# Reviewing a minibinder interface with a Cohnella SbsA Ig-like protein

The target was the SbsA Ig-like domain-containing protein from Cohnella.

Target sequence: MGGWTDWIKETHPQPNATDVPEDTLVSITFHEDINRNTLNARNILVLDGNQRGRLISERFLFRYDSESKTLFIYLKEEEERLGPNNTIEIIVTGRIANFHDKRMEIPFHLRFTTR

Starting binder sequence: MSEKEEARSFAPYKVYVLSPLLGRAERLLNNIEANKPIIPKLLKRIQELEDEFDKNLMAAFNTDDKTEPLRKLREIKKELKELKAKLEALEAAA

The predicted pose of the binder on its target:
Amino acid sequence: MGGWTDWIKETHPQPNATDVPEDTLVSITFHEDINRNTLNARNILVLDGNQRGRLISERFLFRYDSESKTLFIYLKEEEERLGPNNTIEIIVTGRIANFHDKRMEIPFHLRFTTR
Amino acid sequence: MSEKEEARSFAPYKVYVLSPLLGRAERLLNNIEANKPIIPKLLKRIQELEDEFDKNLMAAFNTDDKTEPLRKLREIKKELKELKAKLEALEAAA
Repeated sequence: MGGWTDWIKETHPQPNATDVPEDTLVSITFHEDINRNTLNARNILVLDGNQRGRLISERFLFRYDSESKTLFIYLKEEEERLGPNNTIEIIVTGRIANFHDKRMEIPFHLRFTTR
Repeated sequence: MSEKEEARSFAPYKVYVLSPLLGRAERLLNNIEANKPIIPKLLKRIQELEDEFDKNLMAAFNTDDKTEPLRKLREIKKELKELKAKLEALEAAA
């Protein structure tokens, strides 16, 4: 009966946040430990609203801390920015998995808008 | 539909069609005896198509001339529809 709410505990920015800094560090905290091999650009899509939903996942690093159960998502290039007044959408697909051979299955969408 | 609009349509297709199909195939494999060789073959083929899908999705977003990557994505979509039908028939028989 689970959905993404059984998997995702909290995010920063919060869903639908506005006025977010262009250099924000995105974090997604899970209720349980995730297999870090599933937390990558294949399974996590980042869409750029200013480019009309262009897939930009390859511009990001995905770093997972198992102690805090938190995935950090940030731009590879330190001087790059997300762009002003830009709605960024991060989709965690249902392909992420725990260590018990279970996948989330239902995708999670995180949307926020930069200042 | 322009090529840019079509390319954008394949990201939600990955999220809502391809990814769940992989999950359905995995669950079917776990719930049916492993001596039915068609099920592992279906899963393997869908996995191969995911690899090609991801390559062409990235190419569609990273090139100005999207003709070839979109052609490949349309072909993959067609094959995935056929594999989905086969998977559904196997699920109904289980």

Every structure and every change in binding described here was computed, and none was measured.

## Charged residues facing target R42, R95 and R103

The first candidate carried the binder swap K14S, and predicted affinity fell sharply against the starting design, which remained the running best. K14, in the binder's first helix, had hydrogen-bonded to the backbone of target R42 despite lying near that residue's positive charge. The serine version could not be placed reliably on the target, perhaps because so short a side chain could not reach that backbone.

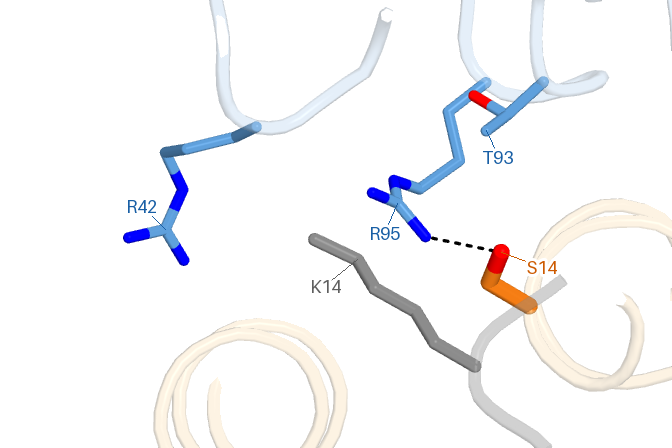
K14S near target R42, T93 and R95, with the old side chain in gray, the new one in orange and target residues in blue. Here and below, any dashes link polar atoms that lie close in one sampled model; the text goes by what most predictions agree on, which may be fewer bonds.

E26Q, farther along the same helix, was predicted to diminish binding greatly. The glutamate had formed salt bridges with target R95 and R103, and with glutamine no dependable binding arrangement emerged. Glutamine has nearly the same shape but is neutral, which suggested that the negative charge was what mattered.

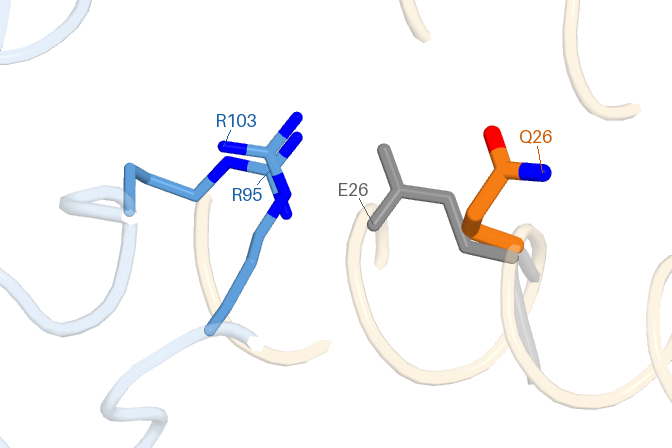
E26Q laid onto the earlier design's pose, beside target R95 and R103.

With E26S, the candidate ranked far lower than the running best. Its position on the target was uncertain, but serine offered neither the charge nor the length with which glutamate had engaged target R95 and R103.

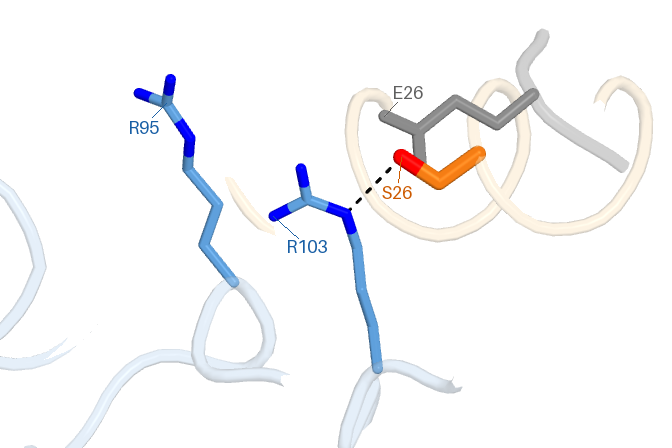
E26S with target R95 and R103.

D54I, in the second helix, brought a large decrease in predicted affinity. The aspartate had made a salt bridge with target R42, and the new candidate yielded no trustworthy complex. A branched, nonpolar side chain was probably a poor neighbour for the arginine's charged end.

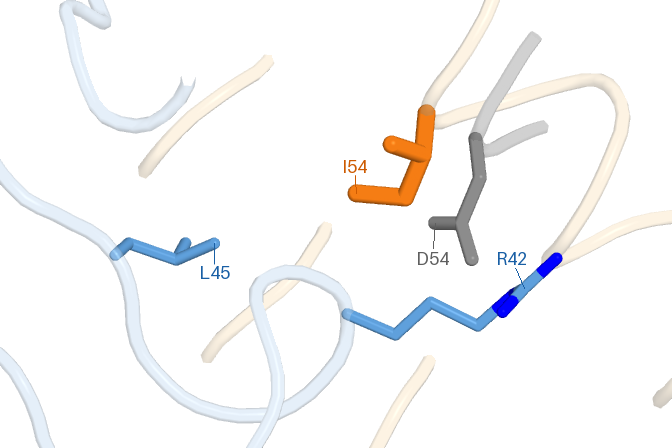
D54I beside target R42 and L45.

The modelled interface deteriorated severely with A11F + E26W. In the first helix, A11 had only grazed target L45, while E26 had paired with target R95 and R103. No clear binding mode remained. Losing the glutamate could have been enough, given the earlier swaps there, so the effect of phenylalanine at position 11 stayed unknown.

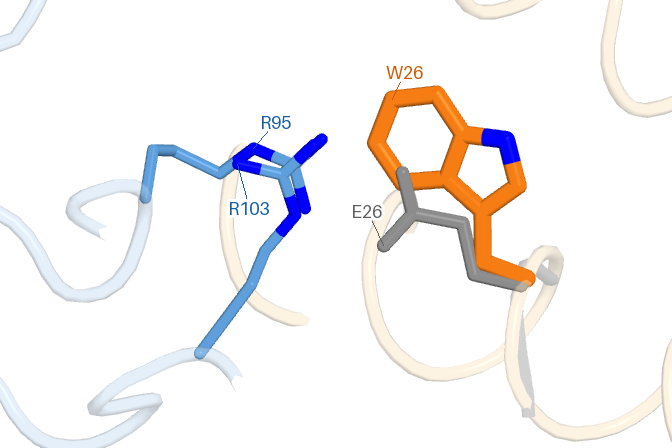
E26W overlaid on the earlier design's pose, with target R95 and R103.

## Along the binder's first helix

K4F was predicted to boost binding greatly, and this candidate became the running best. The lysine had made no lasting contact with the target, whereas phenylalanine lay against target R52. Binder R8 stopped packing against R52, and the close approaches of like charges between binder R8 and target R52, and between binder K14 and target R42, disappeared. An aromatic ring can rest along an arginine side chain, so the gain plausibly came from new packing together with less positive charge near an arginine-rich surface. F4 was carried forward.

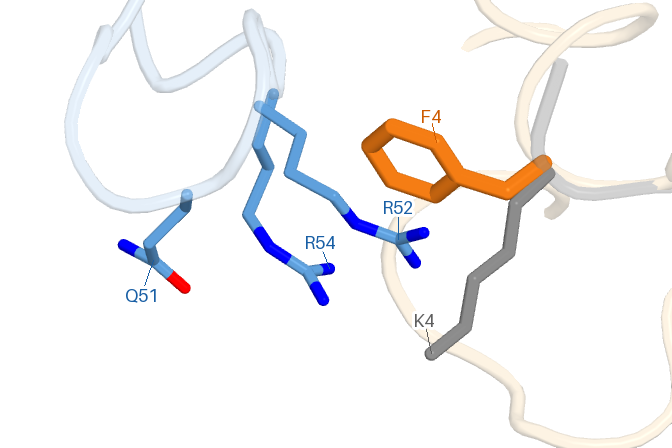
K4F with target Q51, R52 and R54.

Adding Y16E + E26Y made predicted affinity fall steeply. Binder Y16 had rested against target P107 and H109 and hydrogen-bonded to the histidine, while E26 had held its salt bridges to target R95 and R103. The candidate gave no reliable structure of the complex. Either the lost ring at position 16 or the lost charge at position 26 could have been responsible, or both.

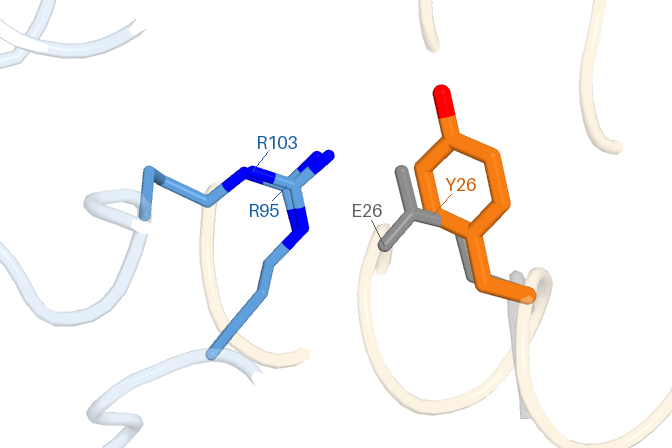
E26Y superimposed on the earlier design's pose, near target R95 and R103.

L22W ranked far below the running best. The leucine had leaned on target R95, and with tryptophan the binder's placement became uncertain. The much larger ring may not have fitted beside the arginine, though no dependable structure was available to show a clash.

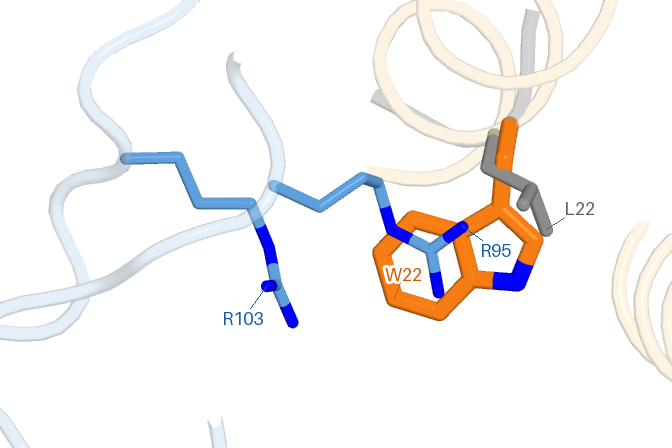
L22W beside target R95 and R103.

## The second helix and the surface near target R95

S19D + N62R left predicted affinity about level, and neither swap was kept. In the first helix, aspartate lay against target R95 as serine had, without forming a salt bridge. In the second, arginine turned the hydrogen bond between binder N62 and target E58 into a salt bridge.

Packing also shifted nearby: binder K14, D54 and M58 gained contact with target L45, R42 and A41, respectively, while binder E50 lost its packing on R42. Complementary charges thus brought no net benefit here, although opposing effects of the two swaps could not be excluded.

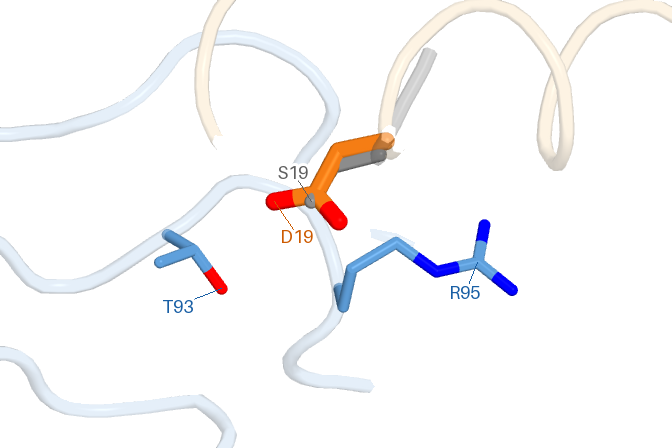
S19D with target T93 and R95.

Predicted affinity decreased with F61W, in the second helix. Phenylalanine had packed against target R54 and L55 and made a backbone hydrogen bond to R54. Tryptophan kept these contacts and also reached target L47 and G53, but neighbouring binder N62 lost its hydrogen bond to target E58. The larger ring may have disturbed the end of the helix enough to outweigh its extra packing.

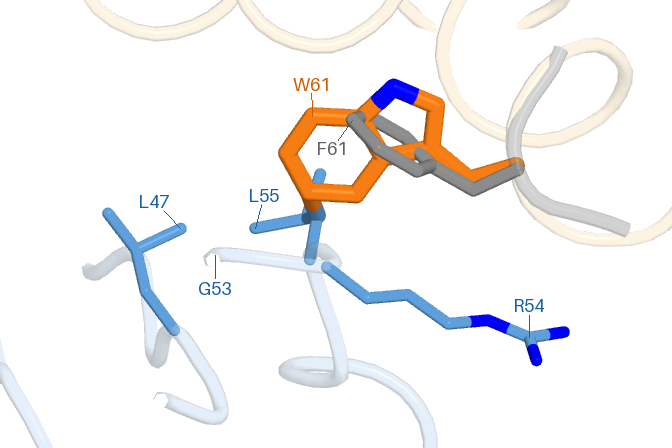
F61W among target L47, G53, R54 and L55.

D51L ranked about the same as the running best and was not carried forward. The aspartate's salt bridge with target R42 gave way to a glancing contact from leucine. Binder D54 took up packing against R42 as binder E50 lost it, and binder K14 gained contact with target L45. The charge at position 51 seemed dispensable, possibly because other acidic residues remained near the arginine.

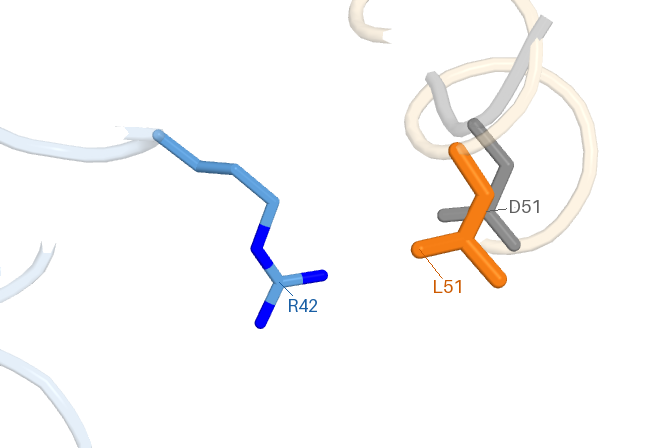
D51L next to target R42.

## The target loops around R95 and R42

Predicted affinity rose with G23N, which joined F4 in a new running best. Glycine, in the first helix, had scarcely reached target R95. Asparagine hydrogen-bonded to the backbone of target G94 and to target R95 and E105, and it packed against target R103 and E105. Its amide can both donate and accept hydrogen bonds, which probably suited this patch of mixed charges, and replacing glycine may also have steadied the helix. Elsewhere, binder V15 gained contact with target L45, and binder K14 again came near the charge of target R42.

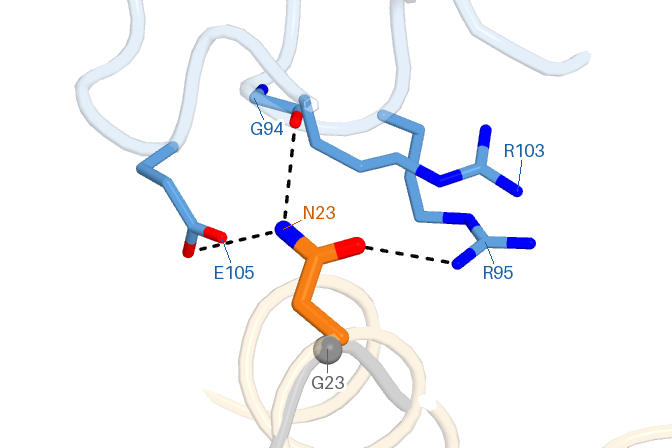
G23N with target G94, R95, R103 and E105.

D54S was predicted to diminish binding. Serine only brushed target R42, where aspartate had formed a salt bridge. Binder E50 also lost its packing against R42, and binder K14 no longer lay near that charge. Since both a small polar residue and a nonpolar one had fared worse at position 54, the missing salt bridge was the likeliest common cause.

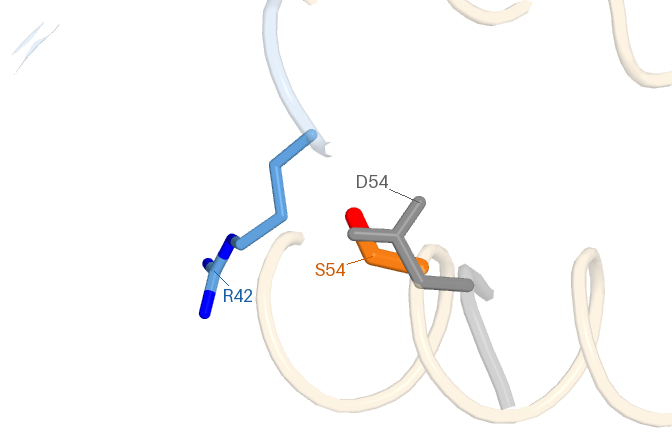
D54S next to target R42.

The modelled interface deteriorated with L22I. Both leucine and isoleucine lay against target R95, so the contacts did not explain the result. Isoleucine branches closer to the backbone and may have sat less comfortably in the helix.

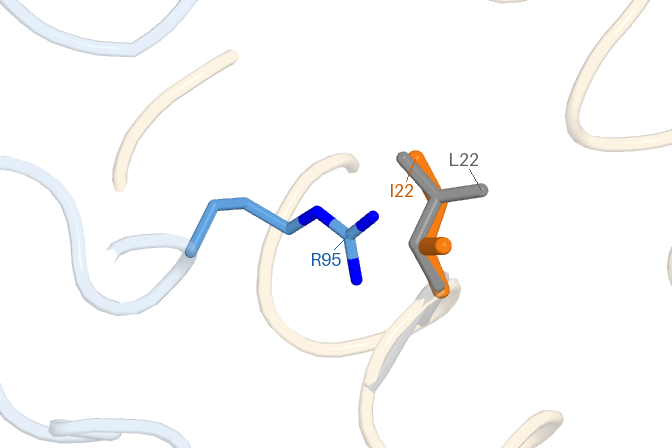
L22I beside target R95.

## Target L47 and the arginines facing the first helix

A11I + K81E increased predicted affinity, and both swaps passed into the running best. Alanine had made only faint contact with target L45 and L47, whereas isoleucine packed against L47. Binder R8 gained a hydrogen bond to the backbone of target G53. Binder K14 took over from V15 in packing on target L45 and was no longer close to the charge of target R42.

Position 81, in the third helix, had no persistent target contact with either side chain. Fuller hydrophobic packing at position 11 was a plausible explanation, but K81E also made the binder more negative toward an arginine-rich site. Neither swap was tested alone, so neither could take the credit.

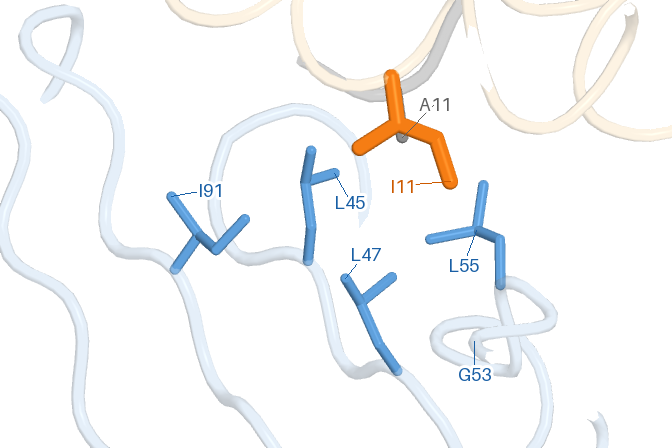
A11I among target L45, L47, G53, L55 and I91.

With L22E, predicted affinity fell a long way. Glutamate kept the packing against target R95 and even added a salt bridge to it, so the contacts alone did not account for the loss. One possibility was that it was costly to strip water from another acid so near binder E26. Together with the tryptophan and isoleucine results, this suggested that position 22 depended on leucine's particular shape as well as its nonpolar character.

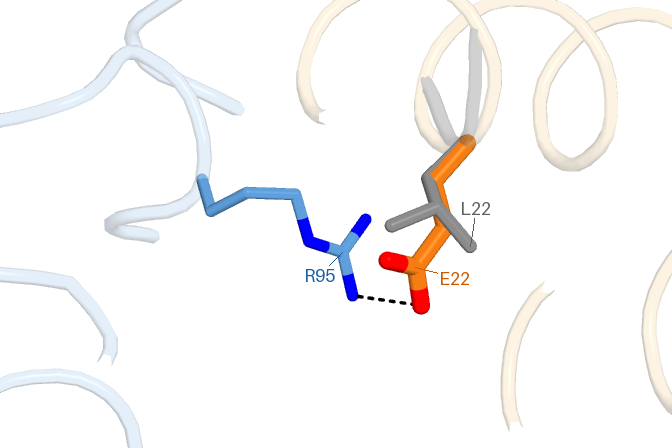
L22E beside target R95.

F4L + E26Q ranked lower than the running best. F4 had been lying against target R52 and R54, and E26 had bridged to target R95 and R103, but neither replacement held a stable contact with the target. Binder R8 returned to packing against R52 and lost its hydrogen bond to the backbone of target G53. Earlier candidates suggested that both positions mattered, though their shares in this decline could not be separated.

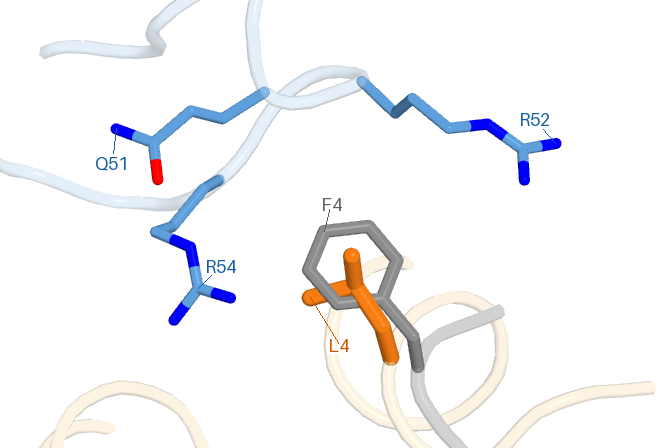
F4L with target Q51, R52 and R54.

## The whole interface

The best design overall was K4F + A11I + G23N + K81E. It ranked far higher than the starting design, and its interface was predicted with confidence.

Final binder sequence: MSEFEEARSFIPYKVYVLSPLLNRAERLLNNIEANKPIIPKLLKRIQELEDEFDKNLMAAFNTDDKTEPLRKLREIKKELEELKAKLEALEAAA

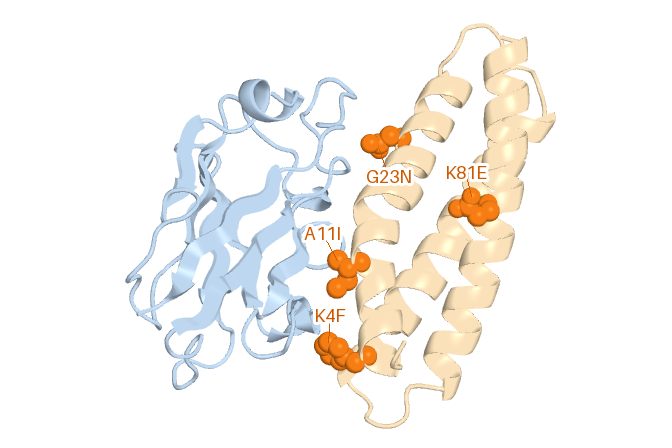
The whole final complex, with the target in pale blue, the binder in pale orange and the side chains that differ from the start as orange spheres.

The predictions favored a binder that met this target's arginines with well-placed acids and close packing. On the first helix, that meant phenylalanine at position 4 against target R52 and R54, leucine at 22 against target R95, asparagine at 23 bonding to target G94, R95 and E105, and glutamate at 26 paired with target R95 and R103. Lysine at 14, reaching the backbone of target R42, was strongly preferred to serine. Isoleucine at 11 on target L47 and tyrosine at 16 on target P107 and H109 also belonged to the favored pattern, though the evidence for them, as for binder E81, came only from paired swaps.

On the second helix, the predictions favored aspartate at 54 for target R42 and phenylalanine at 61 for target R54 and L55, while position 51 tolerated leucine. Binder V15, R27, L57 and M58 supplied further contacts across the two helices but were never varied.

The changes to avoid, by these predictions, were removing the acid at binder position 26 or 54, shortening K14 to serine, enlarging L22 or F61 to tryptophan, and exchanging L22 for isoleucine or glutamate. An added salt bridge or a broader contact did not by itself raise predicted affinity, and the side chain's size and shape appeared to matter alongside its charge.